# Fitting a minibinder to a charge-rimmed hydrophobic patch on a sulfurtransferase

The chemical problem at this site was how to cover a patch of isoleucine and leucine side chains while accommodating the arginines, lysine and aspartate around it. Burying nonpolar surface usually pays, but taking water away from a charge has a cost. The target was a sulfurtransferase from Commensalibacter, and the binder was an 81-residue helical minibinder. Every structure and binding outcome here was predicted from a modelled interface, not measured.

Target sequence: MIPEIKPKEAWDLLKKDGQALLIDVRTPEEWEQVGYPELSSLGKEVIKISLQDRMGNRNVNFIRKLKKTVTQLDRPLLFLCLMGGRSRIAAILAKDEGYKNVYNIKEGFEGPANVNGVRGTIAGWLADNLPFTKKS

Starting binder: SDEMAYDIFNFLASFTESELQGLSEETLNMLINYIAPQNPELIKKFIKEAKALREEYKDDPKKVKQFSALIKAFKKYLAKQ

Computed backbone of the complex, before any changes:
């Protein structure tokens, strides 16, 4: 089973463990339009490697890019997406490739939509008021 | 509640036959098992959806093989339960 952690727990792990990395598996369109975690206060940057494109097509290079970026298999890898679905897949694939310390960030970056269709207010990185970068 | 299960279905549905066969059985079962504990009837629904996709793309032999392999994987998982 892949460990599931909340965004605040992920923040605490990134803060206390210099080896811990945040892997955002959303699309470039999501990063540009919605934003992404801002980790500069922890001396880190989010690693951005899409699991799928915006049409839902699988990124066949996902594992190759992960291995090129993170060569040490024992580093804690915390996977993030919109709500925790895609990032769970990414964590499972990483575990299959030999990464020993993989986590899924449940609730994700934006979390579920409220009754008005608005995300970021119920649960997730944004609802927890964690630092993020938003363009334009 | 089913949004995350659909993420897994759509991801697996993007695999070719050979790519699905390239996944370890442990990894494939782990992916499918995230669907089953939440709603076992959802796997049966996904089999129906994959059959509908296979019919939609019946003139594309690669897609037919792709969705047939996915259906087989889901059925094999259910048979082990």
């Amino acid at each position: 089973m892949i460990p599931e952690i909340k965004p605040k727990e992920a923040w605490d792990l990134l803060k206390k463990d210099g080896q811990a990395l945040l892997i955002d598996v959303r699309t470039p369109e999501e990063w540009e339009q919605v934003g992404y975690p801002e980790l500069s206060s922890l001396g880190k940057e989010v690693i951005k490697i899409s699991l799928q494109d915006r049409m839902g097509n699988r990124n066949v290079n996902f594992i190759r890019k992960l291995k090129k970026t993170v060569t040490q298999l024992d580093r804690p890898l915390l996977f993030l997406c919109l709500m925790g679905g895609r990032s769970r897949i990414a964590a499972i694939l990483a575990k299959d490739e030999g990464y020993k310390n993989v986590y899924n960030i449940k609730e994700g970056f934006e979390g579920p939509a409220n009754v008005n269709g608005v995300r970021g207010t119920i649960a997730g990185w944004l609802a927890d008021n964690l630092p993020f970068t938003k363009k334009s | 509640s089913d949004e995350m299960a659909y993420d897994i279905f759509n991801f697996l549905a993007s695999f070719t036959e050979s790519e699905l066969q390239g996944l370890s059985e442990e990894t494939l079962n782990m992916l499918i098992n995230y669907i089953a504990p939440q709603n076992p009837e959802l796997i049966k629904k996904f089999i129906k959806e994959a059959k509908a996709l296979r019919e939609e793309y019946k003139d594309d032999p690669k897609k037919v093989k792709q969705f047939s392999a996915l259906i087989k994987a889901f059925k094999k998982y259910l048979a082990k339960q």

The binder began with helices 1 and 3 against the target helix carrying I89, I92 and L93, with target R58, R88 and D96 around the edge. Each round edited the baseline, meaning the best design so far, and was compared with it.

## Helix 1 and the loop after it

In round 1, binding was evaluated for I8→F, which was predicted neither to help nor to hurt. Isoleucine at this helix 1 position rested against target I89, and phenylalanine did the same, while binder Y34 picked up a contact with target G85. The larger ring found no new partner of its own, which may explain the tie. I8 stayed.

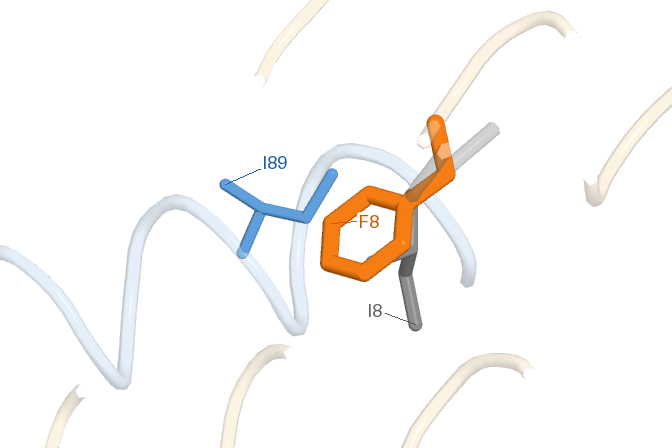
Binder edit I8→F beside target I89, with the old side chain in gray, the new one in orange and target residues in blue. The close-ups each come from a single predicted structure, whose polar contacts are dashed; the description keeps to bonds found in a majority of the models.

Following F15→Q in round 2, the modelled complex was about equally stable. In the loop after helix 1, F15 had lain against target R58. Glutamine only grazed that arginine, and binder F11 lost touch with it too. Aromatic cover for target R58 therefore seemed dispensable here, although removing it gained nothing and F15 was retained.

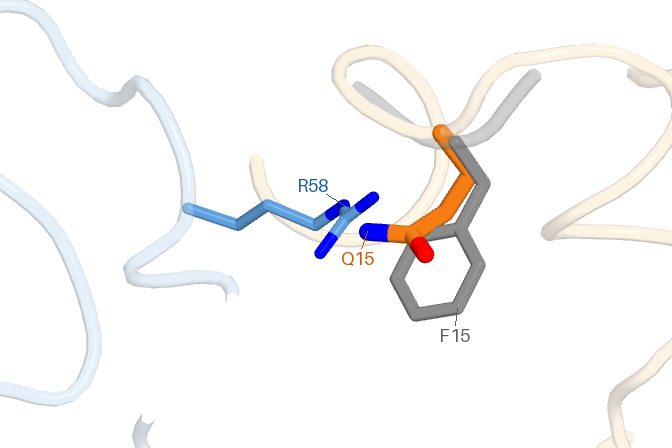
Binder edit F15→Q, shown with target R58.

## Where helices 1 and 3 flank the patch

The predicted outcome of Y34→K in round 3 was a destabilized complex. From helix 3, tyrosine had touched target M1, R88 and I92 and hydrogen-bonded to the backbone of target I2. The lysine variant could not be placed reliably, so repulsion between its positive charge and target R88 was only a plausible explanation. The edit was dropped.

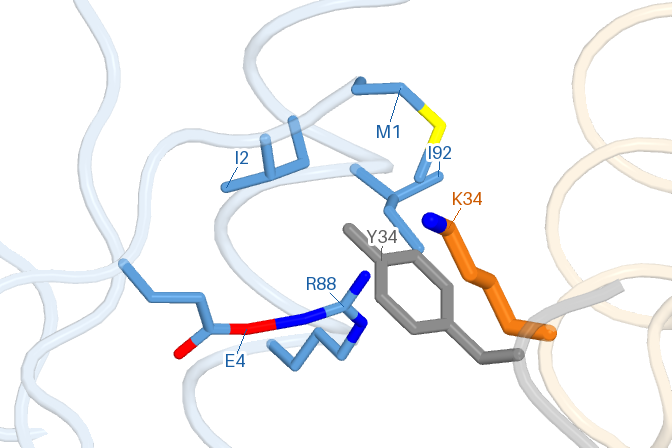
Binder edit Y34→K among target M1, I2, E4, R88 and I92.

Following F11→M in round 4, the binder was expected to bind about as strongly as before. F11 reached from helix 1 to target L51, Q52, R58, I89 and L93, of which methionine kept L51, R58 and I89. Elsewhere, the backbone of binder S24 gained a hydrogen bond to target D96, and binder L31 lost contact with target I89. A flexible nonpolar chain apparently could stand in for the ring, but the baseline stayed unchanged.

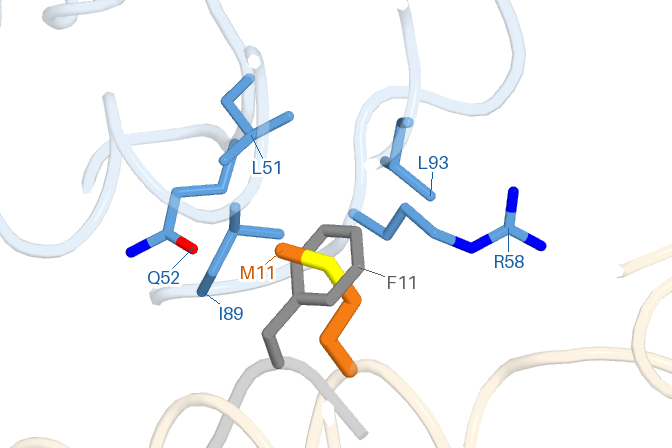
Binder edit F11→M with target L51, Q52, R58, I89 and L93.

Round 5 evaluated T27→Y, which hurt predicted binding and was discarded. This helix 3 threonine had sat against target D96 and hydrogen-bonded to it. No dependable geometry emerged for tyrosine. Either the missing bond or the much larger side chain could have been responsible, and this round alone could not distinguish them.

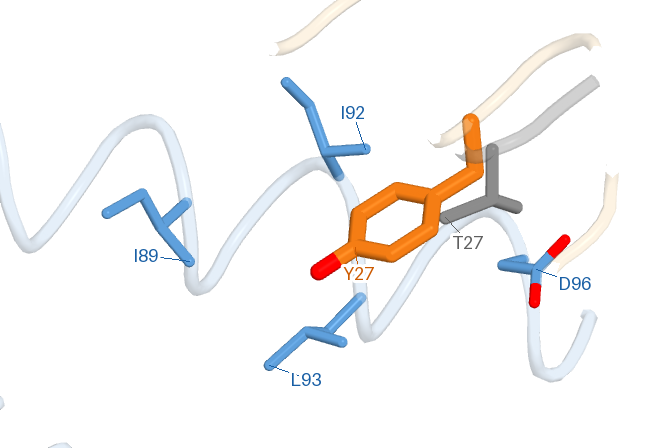
Binder edit T27→Y with target I89, I92, L93 and D96.

Following F11→D and E19→W in round 6, the computed complex was less stable. The first edit put a carboxylate where phenylalanine had covered the hydrophobic patch, and the second removed the helix 2 glutamate that formed a salt bridge with target R58. Both were chemically plausible costs, but the edits came together and neither new side chain had a trustworthy position. Neither was kept.

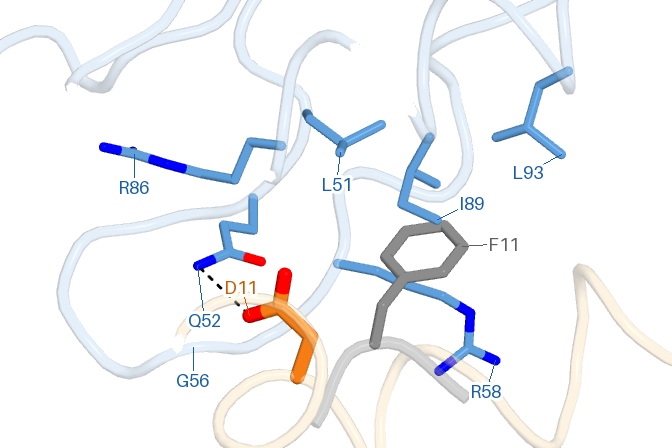
Binder edit F11→D, with target residues including L51, R58, I89 and L93.

For M4→T with S24→I in round 7, the predicted outcome was a destabilized complex. M4 on helix 1 had lain over target G85, where the lack of a side chain allows a close approach, and the loop residue S24 had hydrogen-bonded to target D96. Threonine has less reach than methionine, and isoleucine has no hydroxyl. Either might have mattered, but the model left their placement uncertain, and the pair was set aside.

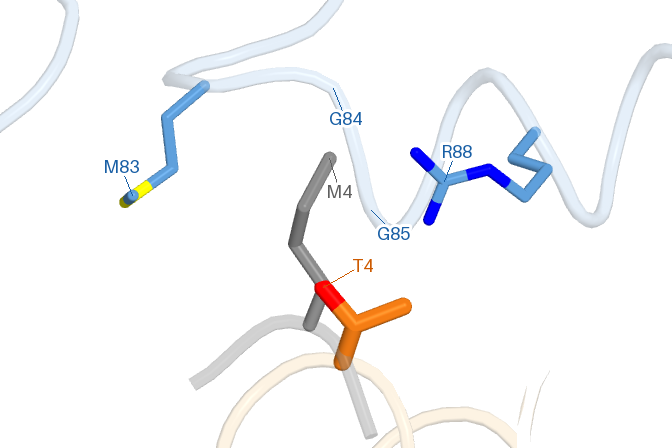
Binder edit M4→T near target M83, G84, G85 and R88.

## Helix 3 opposite target R88

Following Y34→N in round 8, predicted binding was about as strong as before, and the baseline held. Asparagine gave up the contacts with target M1, I2 and I92, but stayed against target R88 and hydrogen-bonded to it. That a small neutral residue sufficed suggested that lysine's trouble had been its charge more than the missing ring.

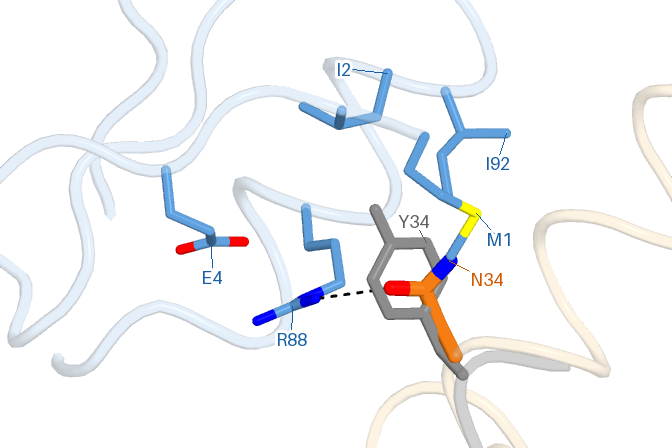
Binder edit Y34→N with target M1, I2, E4, R88 and I92.

Binding was evaluated in round 9 for Y34→F, which made no clear difference to the prediction. Without the hydroxyl, the bond to the backbone of target I2 disappeared, and the ring lay against target G85 and R88, away from M1 and I92. Tyrosine's reach toward the target's N-terminus again looked replaceable. The edit was not adopted.

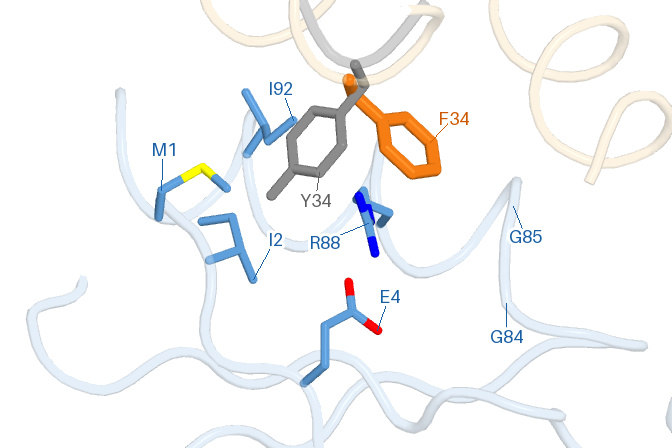
Binder edit Y34→F, with target residues including I2, G85, R88 and I92.

Following Y34→M in round 10, the modelled complex was more stable, and M34 entered the baseline. Methionine kept the contact with target R88 and reached target I89, although binder I8 lost its own contact with that isoleucine. Tyrosine, asparagine and phenylalanine had not reached I89 from this position, so a flexible nonpolar chain probably fitted better between the arginine's aliphatic stem and the hydrophobic patch.

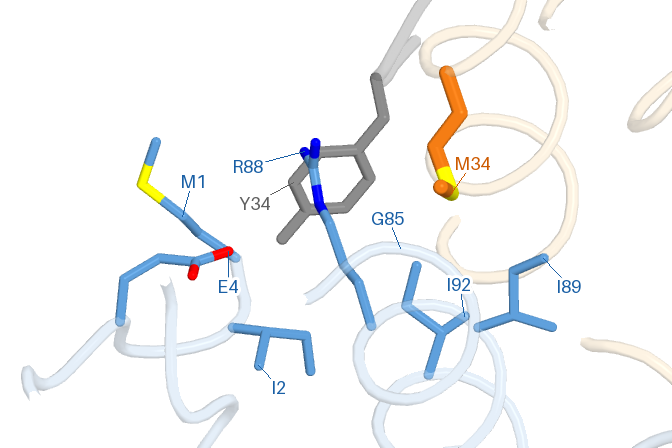
Binder edit Y34→M, with target residues including G85, R88, I89 and I92.

## The hydrophobic centre and the edge at target D96

The predicted outcome of F11→Y with E26→R in round 11 was a less stable complex, so neither edit was carried forward. Tyrosine retained the ring's contacts except that with target Q52. On helix 3, E26 had formed a salt bridge with target K95, whereas arginine found no lasting partner. Binder S14 also lost a hydrogen bond to target R58, while binder E3, M4 and I8 gained contacts with target M83, G84 and I89, respectively. Reversing a charge beside a lysine was a likely cost, but so was bringing a hydroxyl into the patch.

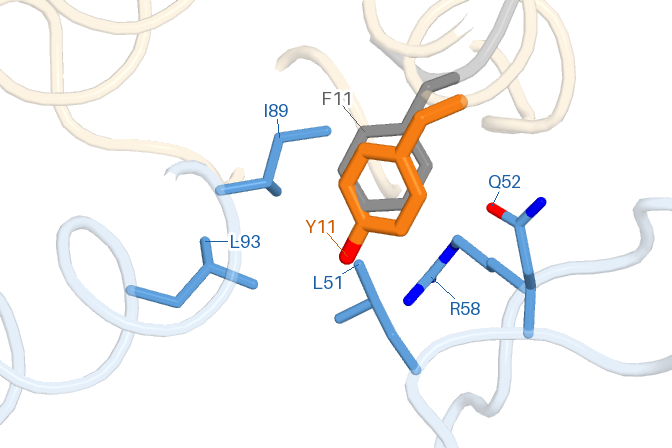
Binder edit F11→Y among target L51, Q52, R58, I89 and L93.

Following L31→Y in round 12, the binder was predicted to bind more weakly. Leucine on helix 3 had nestled against target I89 and I92, a good match of aliphatic surfaces. Tyrosine could not be positioned with confidence, and may have been too bulky or too polar for that spot. L31 remained.

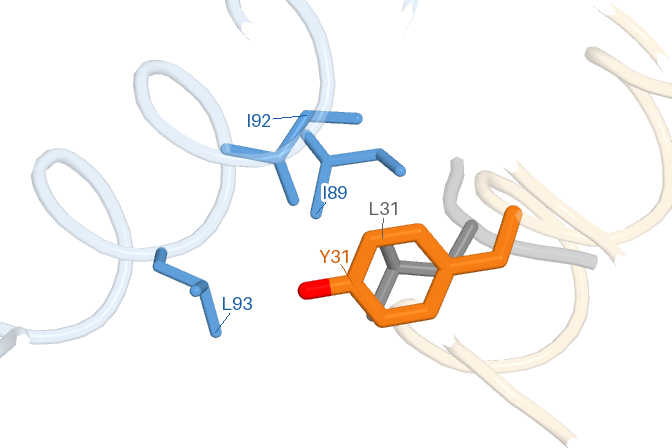
Binder edit L31→Y with target I89, I92 and L93.

Round 13 evaluated T27→V with M30→F, which hurt predicted binding severely. Both original helix 3 residues had touched target I92, and T27 also touched and hydrogen-bonded to target D96. Valine kept threonine's branched shape without its hydroxyl, while phenylalanine put a rigid ring one turn away. Crowding was conceivable, but no reliable arrangement emerged to show it, and neither edit could be blamed alone. Both were dropped.

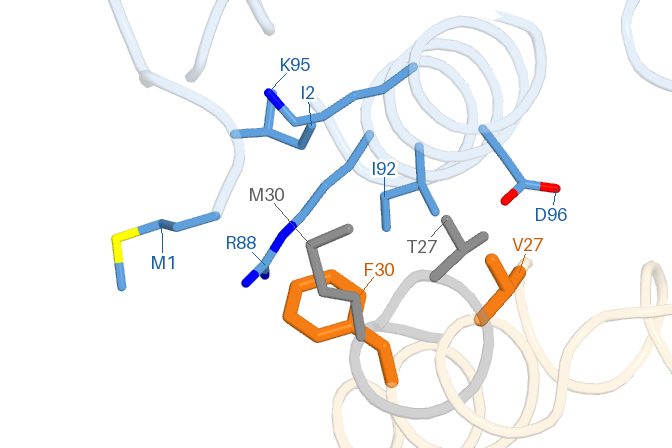
Binder edits T27→V and M30→F with target M1, I2, R88, I92, K95 and D96.

Following T27→A in round 14, the computed complex was far more stable, and A27 joined the baseline. Alanine still touched target D96 but lost the hydrogen bond and the contact with target I92, and binder F11 lost target Q52. These losses did not explain the gain. One inference was that a small side chain let the helices settle together, helped by alanine's strong helix propensity. That also fitted the poor results with tyrosine and the valine-containing pair.

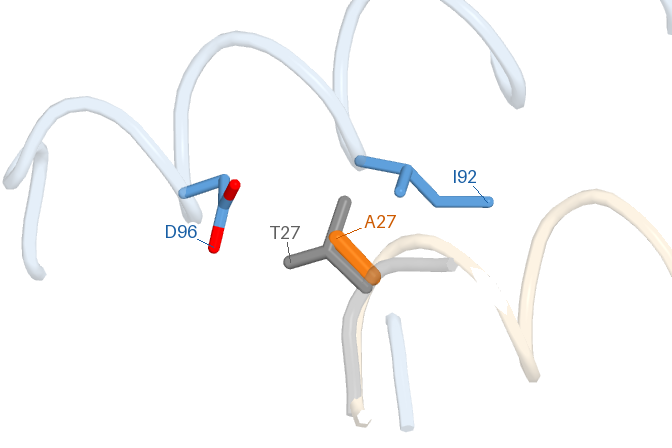
Binder edit T27→A beside target I92 and D96.

## The charged rim

For D7→L with P37→E in round 15, the predicted outcome was a stabilized complex, and both edits were carried forward. Neither original residue had held a steady target contact. L7 on helix 1 now lay against target R86 and I89, E37 on helix 3 formed a salt bridge with target R88, and binder M4 regained contact with target G85. Added nonpolar cover, charge pairing and the removal of a helical proline could all have contributed, so the credit belonged to the pair.

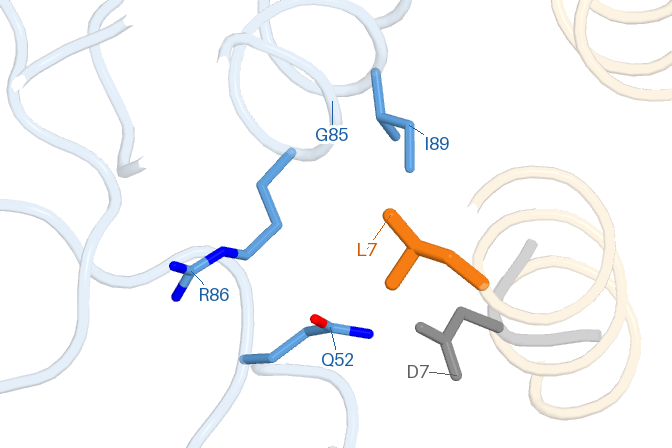
Binder edit D7→L with target Q52, G85, R86 and I89.

Following L7→Q and M30→E in round 16, the binder was expected to bind about as strongly as the baseline, which stayed in place. Glutamine lost leucine's contacts, and binder I8 lost a contact it had by then recovered with target I89. M30 had touched target M1, I2 and I92, while glutamate kept I92 and formed a salt bridge with target K95. The new charge pair may have offset the lost packing.

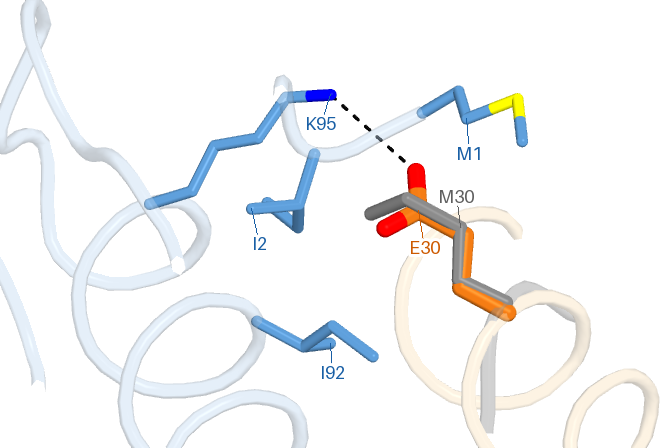
Binder edit M30→E with target M1, I2, I92 and K95.

Binding was evaluated in round 17 for L23→W, which hurt it in the model. This loop leucine had only skimmed target L93 and D96. Tryptophan made firmer contact with target L93, and binder S14 gained packing against target R58, so the contacts did not account for the decline. The large ring might have strained the binder's loop. L23 was kept.

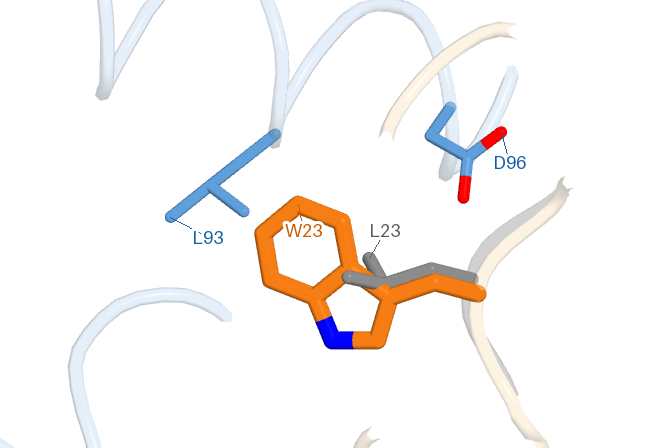
Binder edit L23→W near target L93 and D96.

Following S14→D and E19→D in round 18, the modelled complex was far less stable, and the pair was rejected. S14 on helix 1 had hydrogen-bonded to target R58 through both backbone and side chain. D14 kept the backbone bond and made a salt bridge, a packing contact and a bond to that arginine's backbone, while D19 preserved the salt bridge of E19. Binder L7 lost target I89, but the contacts hardly explained so large a drop. Perhaps gathering short carboxylates around one arginine cost more in repulsion and desolvation than it returned.

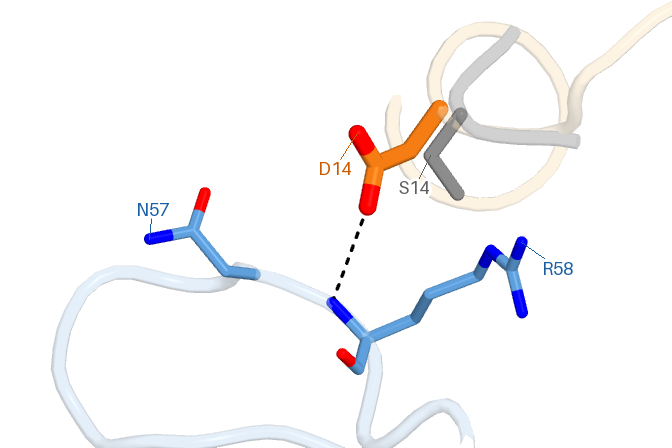
Binder edit S14→D beside target N57 and R58.

The predicted outcome of F11→L with G22→K in round 19 was essentially unchanged stability, and the baseline stood. Leucine kept target R58 but lost target L51, I89 and L93, and binder L7 traded target I89 for Q52. On helix 2, lysine only brushed target D96, as glycine had. The contacts left it unclear why so much lost packing was tolerated.

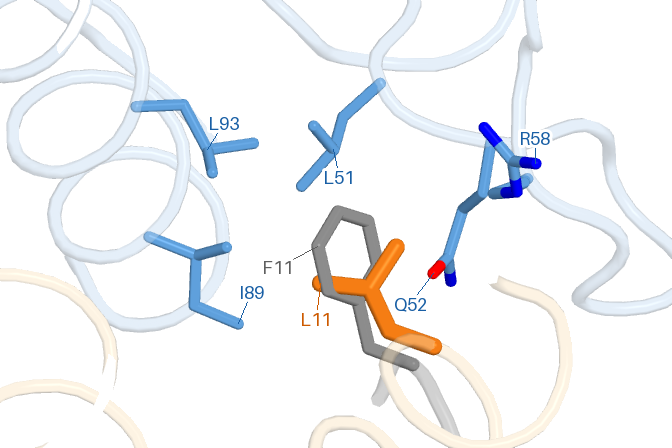
Binder edit F11→L with target L51, Q52, R58, I89 and L93.

## The whole interface

The best design overall was the round 15 baseline, which carried D7→L, T27→A, Y34→M and P37→E. It ranked far above the start in predicted binding, and its interface was modelled with confidence.

Final binder: SDEMAYLIFNFLASFTESELQGLSEEALNMLINMIAEQNPELIKKFIKEAKALREEYKDDPKKVKQFSALIKAFKKYLAKQ

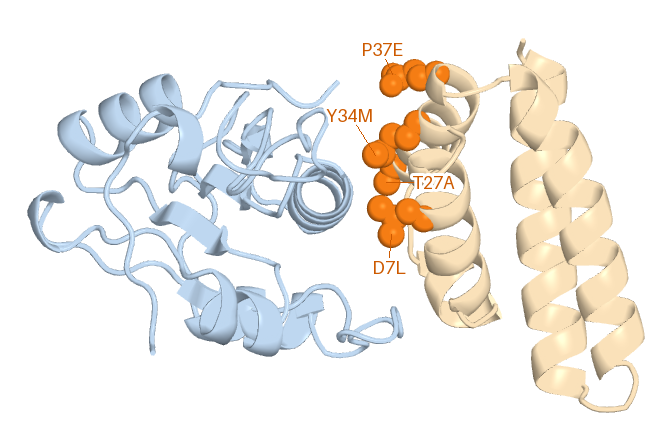
The whole final complex, with the target in pale blue, the binder in pale orange and side chains that differ from the start as orange spheres.

The predictions favored nonpolar cover over target I89, I92 and L93, supplied by binder L7, I8, F11, M30, L31 and M34, with binder M4 over target G85. The clearest single-edit preferences were small alanine at binder position 27 and flexible methionine at 34. Position 11 was more forgiving among nonpolar residues, accepting methionine and, in a paired edit, leucine.

Around that centre, the favored binder met target R58 with S14 and E19, target D96 with S24, and target R88 with E37, whose benefit was seen only alongside L7. The predictions argued against large aromatics at binder positions 23, 27 and 31 and against lysine at 34. With less certainty, because the edits were paired, they also disfavored polar groups at 11, arginine at 26, phenylalanine at 30 with valine at 27, and aspartates at both 14 and 19. Overall, they favored side chains sized to the available space over ones that simply made more contacts.